Mutating a minibinder against dTDP-4-dehydrorhamnose 3,5-epimerase

The target is dTDP-4-dehydrorhamnose 3,5-epimerase from Flavobacteriales.

Target sequence: MELPGIIEGGKHSDDRGNLFFNRNFDASEIKRIYFIENKDIHFVRGWTGHKIEQRWFTASHGSFIIKLVTLEDFEKSKKEPQIFEFELNSKKLDIIHIPKGYATAIQSKETDSKLLVMADYRLGEINDDYRYPLDYFENL

Starting binder sequence: NEDEELSPEFEEVLEMLRPLISESMVEQARARHARVQRDPKAYRRELVELINEALQEARERGVIDSEQRSELGDQIMDIVYRVMKAAEARKRAQ

This is the structural model for those sequences.
């Protein structure tokens, strides 16, 4: 089972402005992109999971808290699932990789935060959408 | 013998699902709701699994597309959350 992680990016500034870049990210797999804006900093979007599709998240504006739990832990109704938690900001082009078999919960940390989502399947190509209520685990 | 009365939250779920799923799945949803009201923790998984299965079937049959699946999924899971909270609150008050 692959673990989620941060693909660290960078920022270069000069008299032309800023260049946000990520030398460690291979975009050749990406077949779909979209943006998410939550209605406010209290809203949590989730749990949304995929068994086949991978996703990559980056903040174009603001910042987020992203939690991940395996779909296996949901299916087994584990009392104490392993939770991966990341803070993601827009100061440099960091990308969170979400392997197949994970569900995500997304919360904005500040107003006007915008999350770019990249995925490796086209819209409608596969039937791979799994949802769980936010309170599925007592500790979350 | 199922209870004929549905919680308001569950009526919302059924109203959203009814045009998308078979009568057999409607009856399964009613039975799952009754079990959740009696023992929320023991039957939470089954209700969530039924909803995921129903929406996947509707998607496979072409009744909804992938974007509609995603939107309905979000809406219905928010209602399921309210169903579970109401059931747990009633259980706790007993």
């Amino acid at each position: 089972m692959e673990l989620p992680g941060i693909i660290e990016g960078g920022k270069h500034s000069d008299d032309r402005g800023n260049l946000f870049f990520n030398r460690n990210f291979d975009a050749s797999e990406i077949k779909r992109i979209y943006f998410i804006e939550n209605k406010d900093i209290h809203f949590v979007r989730g749990w949304t999971g995929h068994k086949i599709e991978q996703r990559w998240f980056t903040a174009s504006h603001g910042s987020f808290i992203i939690k991940l739990v395996t779909l296996e832990d949901f299916e087994k109704s584990k009392k104490e699932p392993q939770i991966f938690e990341f803070e993601l900001n827009s100061k440099k082009l960091d990308i969170i990789h979400i392997p197949k078999g994970y569900a995500t919960a997304i919360q904005s940390k500040e107003t006007d935060s915008k999350l770019l989502v990249m995925a490796d399947y086209r819209l409608g190509e596969i039937n791979d959408d799994y949802r769980y209520p936010l309170d599925y685990f007592e500790n979350l | 013998n199922e209870d004929e009365e549905l919680s308001p939250e569950f009526e919302e779920v059924l109203e959203m699902l009814r045009p998308l799923i078979s009568e057999s799945m409607v009856e399964q949803a009613r039975a799952r709701h009754a079990r959740v009201q009696r023992d929320p923790k023991a039957y939470r998984r089954e209700l969530v699994e039924l909803i995921n299965e129903a929406l996947q079937e509707a998607r496979e049959r072409g009744v909804i597309d992938s974007e509609q699946r995603s939107e309905l999924g979000d809406q219905i899971m928010d209602i399921v959350y309210r169903v579970m909270k109401a059931a747990e609150a009633r259980k706790r008050a007993q």

Every structure and every effect on binding described here is computed by a model, and none is measured.

The first round makes the mutation R45E in the binder's third helix, where the arginine only grazes the target's E75, S77 and Y136. Predicted affinity decreases, and the model finds no reliable way to dock the mutant. Swapping a positive charge for a negative one near the target's E75 may create repulsion. The starting design remains the current lead.

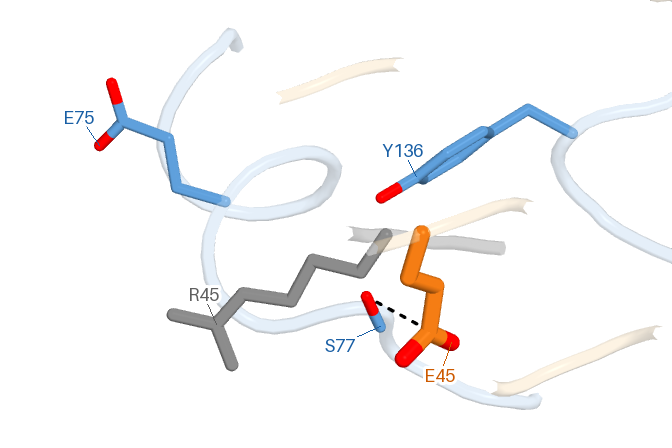
R45E near the target's E75, S77 and Y136, with the old side chain in gray, the new one in orange and the target's residues in blue. Throughout, dashed lines are the polar contacts of just the one model drawn; a bond that most other predictions lack is treated as absent in the text.

Further along the same helix, E60S shortens a glutamate that just brushes the target's N127. Predicted binding is essentially unchanged. The serine hydrogen bonds to N127, and the binder's Q56 now packs against that residue too, but these contacts apparently add little. The mutation is not kept.

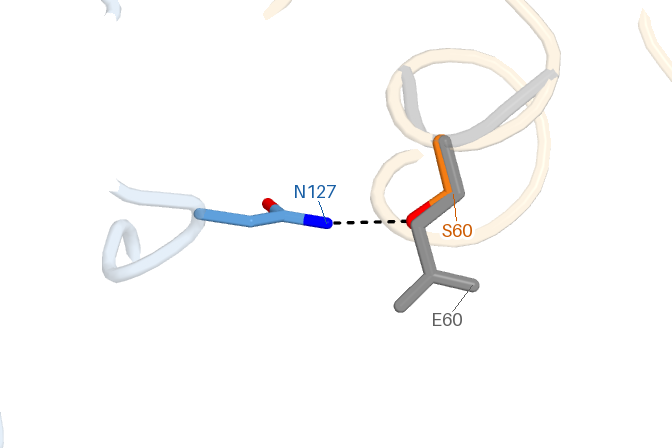
E60S beside the target's N127.

Next comes S66L in the fourth helix, at a serine in slight contact with the target's loop residues L123 and G124. The mutant underperforms in silico and has no dependable bound pose. Although a leucine could in principle pack against L123, there may be too little room beside the loop. Serine stays.

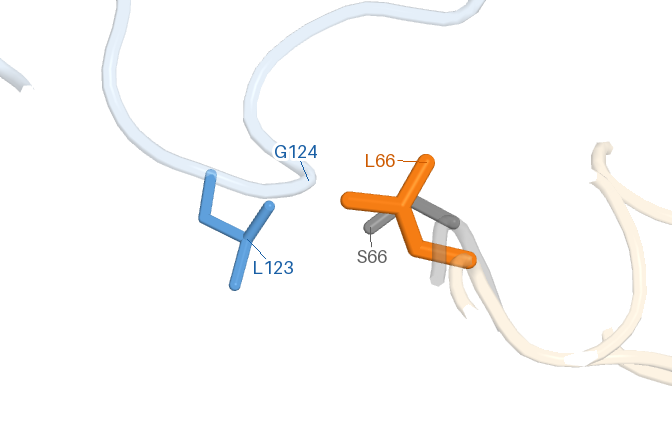
S66L next to the target's L123 and G124.

N52I replaces a third-helix asparagine that hydrogen bonds to the backbone of the target's R131, part of a strand. This design is predicted to bind more weakly, and its placement on the target is uncertain. An isoleucine side chain cannot form hydrogen bonds, so it probably leaves that backbone group without a partner. The current lead keeps N52.

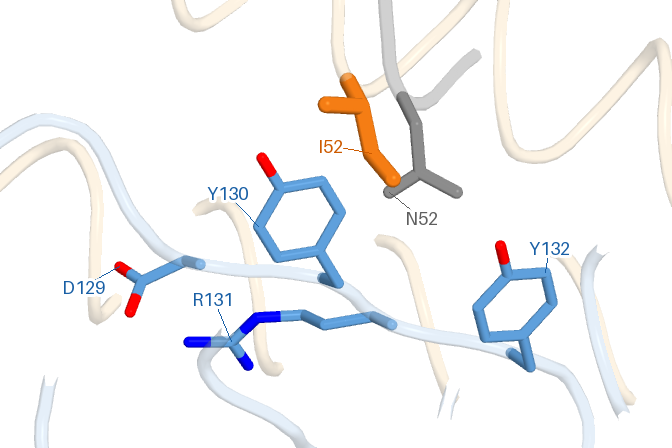
N52I alongside the target's D129, Y130, R131 and Y132.

The next round pairs S70Y with K85F, both in the fourth helix. The binder's S70 hydrogen bonds to the target's R131 through both side chain and backbone, and its K85 forms a salt bridge with the target's D135. The predicted effect is negative, with no trustworthy pose to inspect. Tyrosine may crowd R131, and phenylalanine cannot keep the salt bridge, but the two effects cannot be separated. Neither mutation is kept.

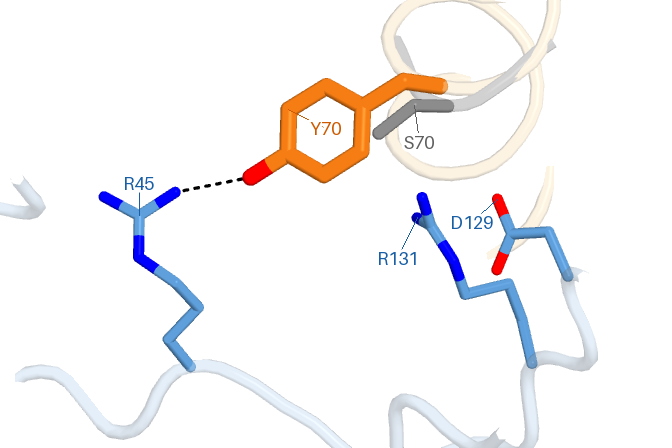
S70Y with the target's R45, D129 and R131.

M84R changes a fourth-helix methionine that has no lasting contact with the target. Predicted affinity increases sharply, and this becomes the current lead. The arginine itself makes only glancing contact with the target's D135. Elsewhere, the binder's Q56 gains packing on the target's N127, while its K41 loses a salt bridge to E138, its R44 a hydrogen bond to the Y136 backbone, and its K85 the salt bridge to D135. A polar side chain may suit this acidic loop better than methionine does, but the contacts do not explain so large a gain.

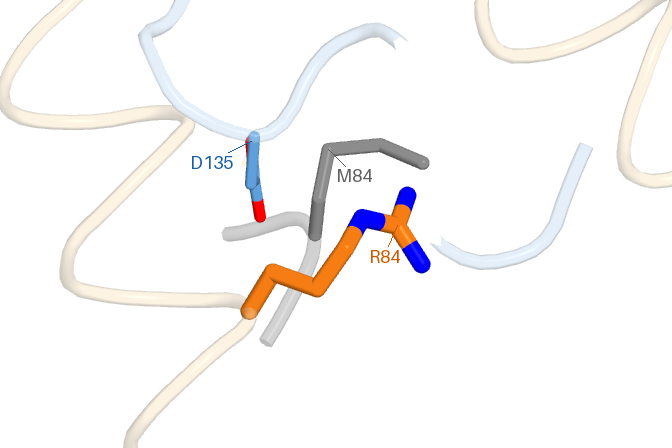
M84R near the target's D135.

With R84 in place, S66R revisits the serine at the edge of the target's L123 and G124. The mutation is predicted to diminish binding greatly, and the model cannot settle on a complex. Leucine and arginine differ in chemistry but are both much larger than serine, which suggests that space is the constraint. The current lead is unchanged.

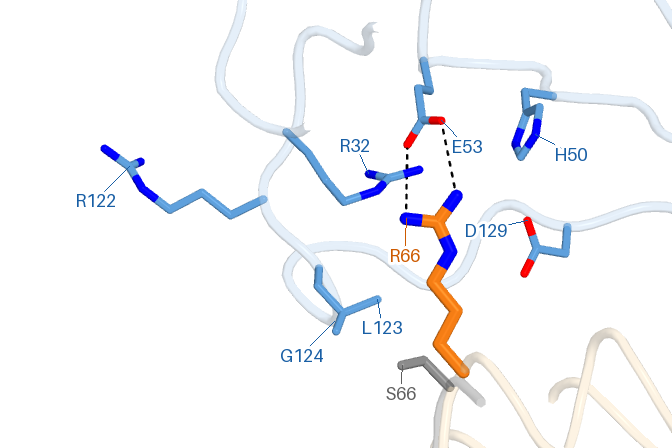
S66R among the target's R32, H50, E53, R122, L123, G124 and D129.

A31R sits in the binder's second helix, where the alanine makes no regular contact with the target. The mutant performs about the same in silico. The arginine finds no partner either, so the position probably lies too far from the interface to matter. It is not carried forward.

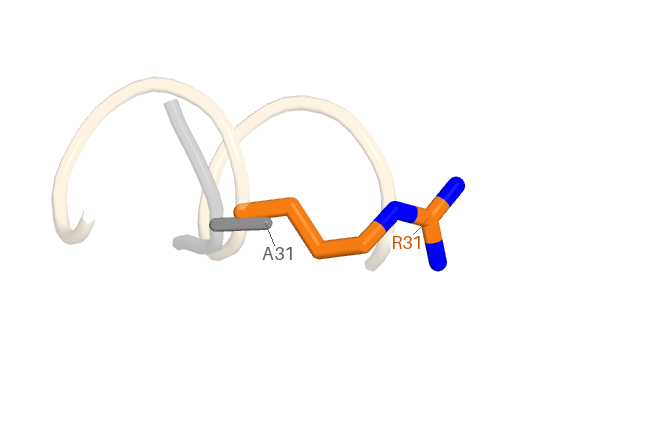
A31R, with no target residue close enough to be drawn.

R59L, E67D and K85A then arrive together. In the third helix, the binder's R59 hydrogen bonds to the backbone of the target's G124 and packs on N127. In the fourth, E67 has no consistent partner, and K85 now forms a salt bridge with the target's E138. The trio is predicted to bind much more weakly, with no convincing pose. Losing the polar contacts of R59 or K85 is a plausible cause, though no single mutation can be blamed. All three are dropped.

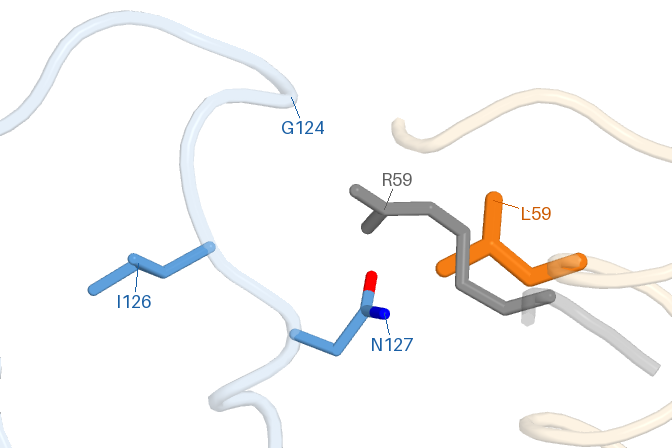
R59L by the target's G124, I126 and N127.

R84N swaps out the binder arginine that lightly touches the target's D135. The predicted effect is neutral. The asparagine hydrogen bonds to D135, and since it does about as well without a charge, the earlier gain may owe more to polarity, or to removing methionine, than to a positive charge. The current lead retains R84.

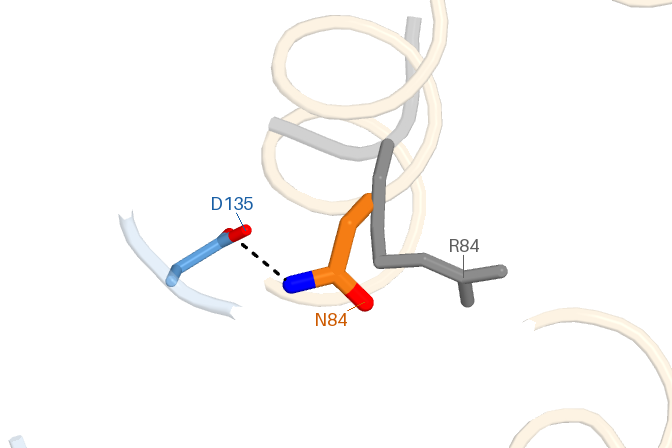
R84N beside the target's D135.

Q56G removes a side chain from the third helix. This glutamine packs on the target's N127 and Y130 and hydrogen bonds to the backbone of D129, while its own backbone bonds to N127. Predicted affinity increases, making this the current lead. Glycine keeps the backbone bond, and the binder's E60 and R69 both gain hydrogen bonds to the target's N127. Glycine usually destabilizes a helix, but here the vacated space may let N127 settle among its other partners.

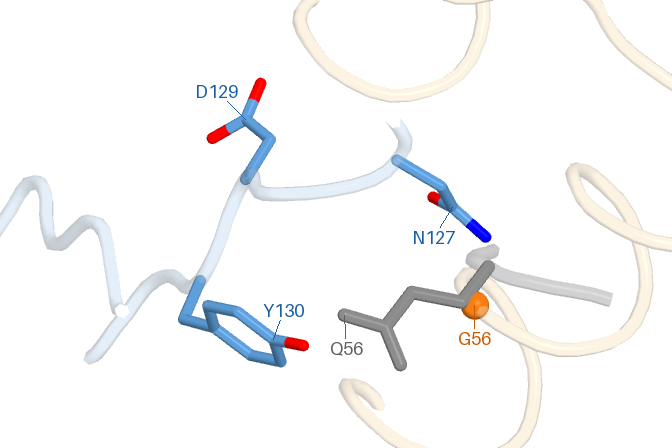
Q56G with the target's N127, D129 and Y130.

The following round combines E49L in the third helix with R69E and S70A in the fourth. The binder's E49 skims the target's E75, and its S70 hydrogen bonds to R131. Its R69 hydrogen bonds to the target's N127 and the D129 backbone, and also packs on D129. The combination underperforms badly in silico and yields no reliable complex. R69E is a natural suspect because it puts a negative charge next to an aspartate, but it is not tested alone. None of these mutations is kept.

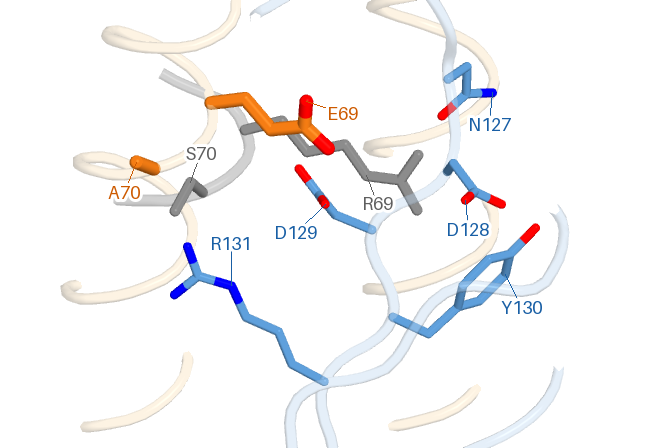
R69E and S70A facing the target's N127, D128, D129, Y130 and R131.

S70K changes only the binder serine that hydrogen bonds to the target's R131. Predicted affinity holds about level. The lysine packs on the target's D129 and forms a salt bridge with it, but also sits near the positive charges of the target's R32 and R131. Further along the helix, the binder's E88 approaches the like-charged target residue D135, and its R84 loses a salt bridge that it makes with D135 in the current lead. Attraction and repulsion may roughly cancel, and the mutation is set aside.

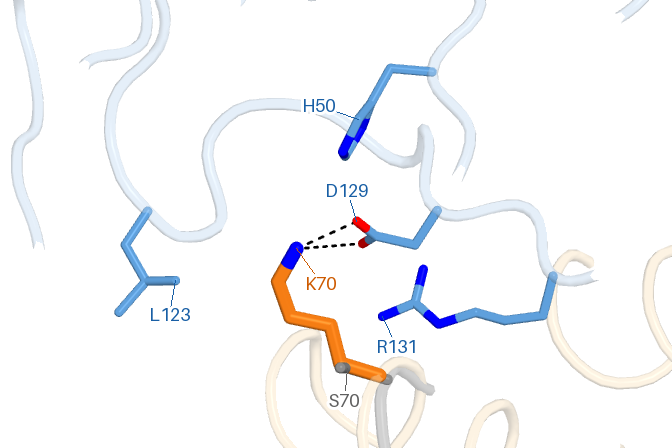
S70K among the target's H50, L123, D129 and R131.

S70G, Y81E and E88R all fall in the fourth helix. Going in, the binder's S70 hydrogen bonds to the target's R131, its Y81 packs on L134 and D135, and its E88 makes faint contact with N139. Together they are predicted to boost binding, and all three join the current lead.

The binder's G70 barely reaches the target's D129 and R131. Its E81 packs on P133 and L134 and hydrogen bonds to the L134 backbone, and its R88 forms a salt bridge with the target's E138, while K85 loses its own. The binder's R84 gains a hydrogen bond to the target's E138 backbone, and its R44 packs on Y136 and bonds to that residue's backbone. The helix seems to fit the acidic loop better, though the credit belongs to the set as a whole.

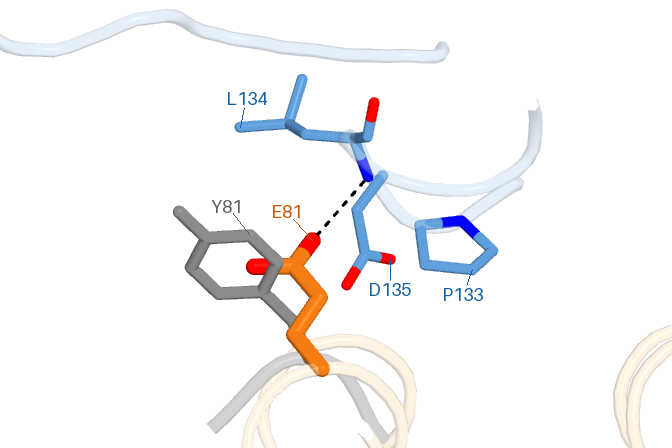
Y81E against the target's P133, L134 and D135.

S66H, R69Q and G70K cluster near the start of the same helix. The binder's S66 lightly touches the target's L123, G124 and D129, and its G70 lightly touches D129 and R131. Its R69 still bonds to N127 and the D129 backbone and packs on D129. Predicted affinity decreases steeply. The histidine packs on the target's L123 and G124, the glutamine keeps the N127 bond but loses D129, and the lysine presses against the like-charged R131. Lysine at 70 was tolerated in an earlier design, so bulk at 66 or the loss of R69 may matter more. The current lead stands.

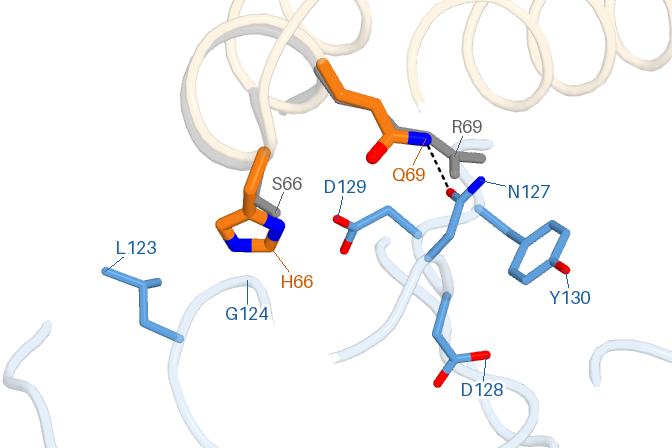
R69Q and S66H near the target's L123, G124, N127, D128, D129 and Y130.

P8G, in the first helix, is paired with K41S, in the third. Neither binder residue has a stable contact with the target in the current lead. The double mutant is predicted to bind more tightly, and both mutations are kept. Neither new residue holds on to the target either, so the contacts leave this gain unexplained.

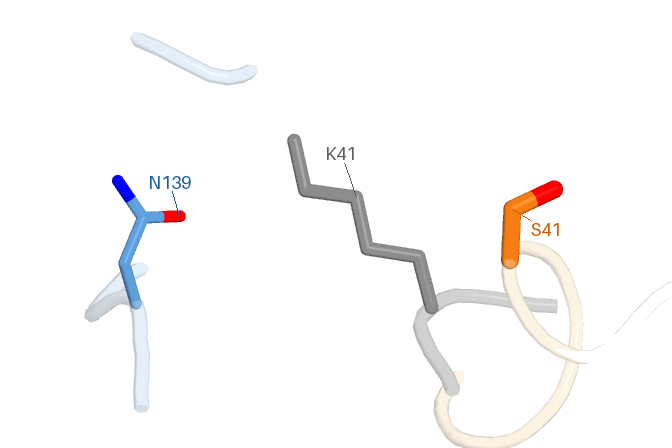
K41S with the target's N139.

That design is the best overall. It carries P8G, K41S, Q56G, S70G, Y81E, M84R and E88R, has a confidently modelled interface, and is predicted to bind far more tightly than the starting binder.

Final binder sequence: NEDEELSGEFEEVLEMLRPLISESMVEQARARHARVQRDPSAYRRELVELINEALGEARERGVIDSEQRGELGDQIMDIVERVRKAARARKRAQ

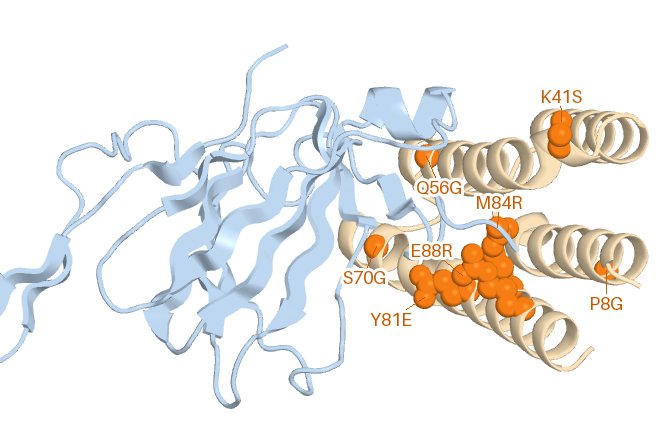
The whole final complex, with the target in pale blue, the binder in pale orange and the side chains that differ from the start as orange spheres.

The predictions favor a binder whose third and fourth helices follow the target from L123 to L140. In the middle, the binder's V48, M77 and V80 provide nonpolar packing around the target's P133, and its D74 pairs with the target's R131. These positions were never varied, so their support is structural only. The binder's N52 bonds to the R131 backbone, and the result with isoleucine argues for keeping that hydrogen bond.

Around the target's N127 and D129, the predictions favor glycine at binder position 56, a hydrogen-bonding residue at 60, a small one at 66, and arginines at 59 and 69, although those arginines were only changed in groups. Along the target's loop from L134 to L140, they favor a polar residue at binder position 84, with arginine and asparagine performing alike, and the combination of E81 and R88 with G70 further back. The binder's R44 holds the same loop at D135 and Y136. The changes to avoid, by these predictions, are bulk at 66, glutamate at 45, a hydrophobic replacement at 52, and combinations that remove the arginine at 59 or 69.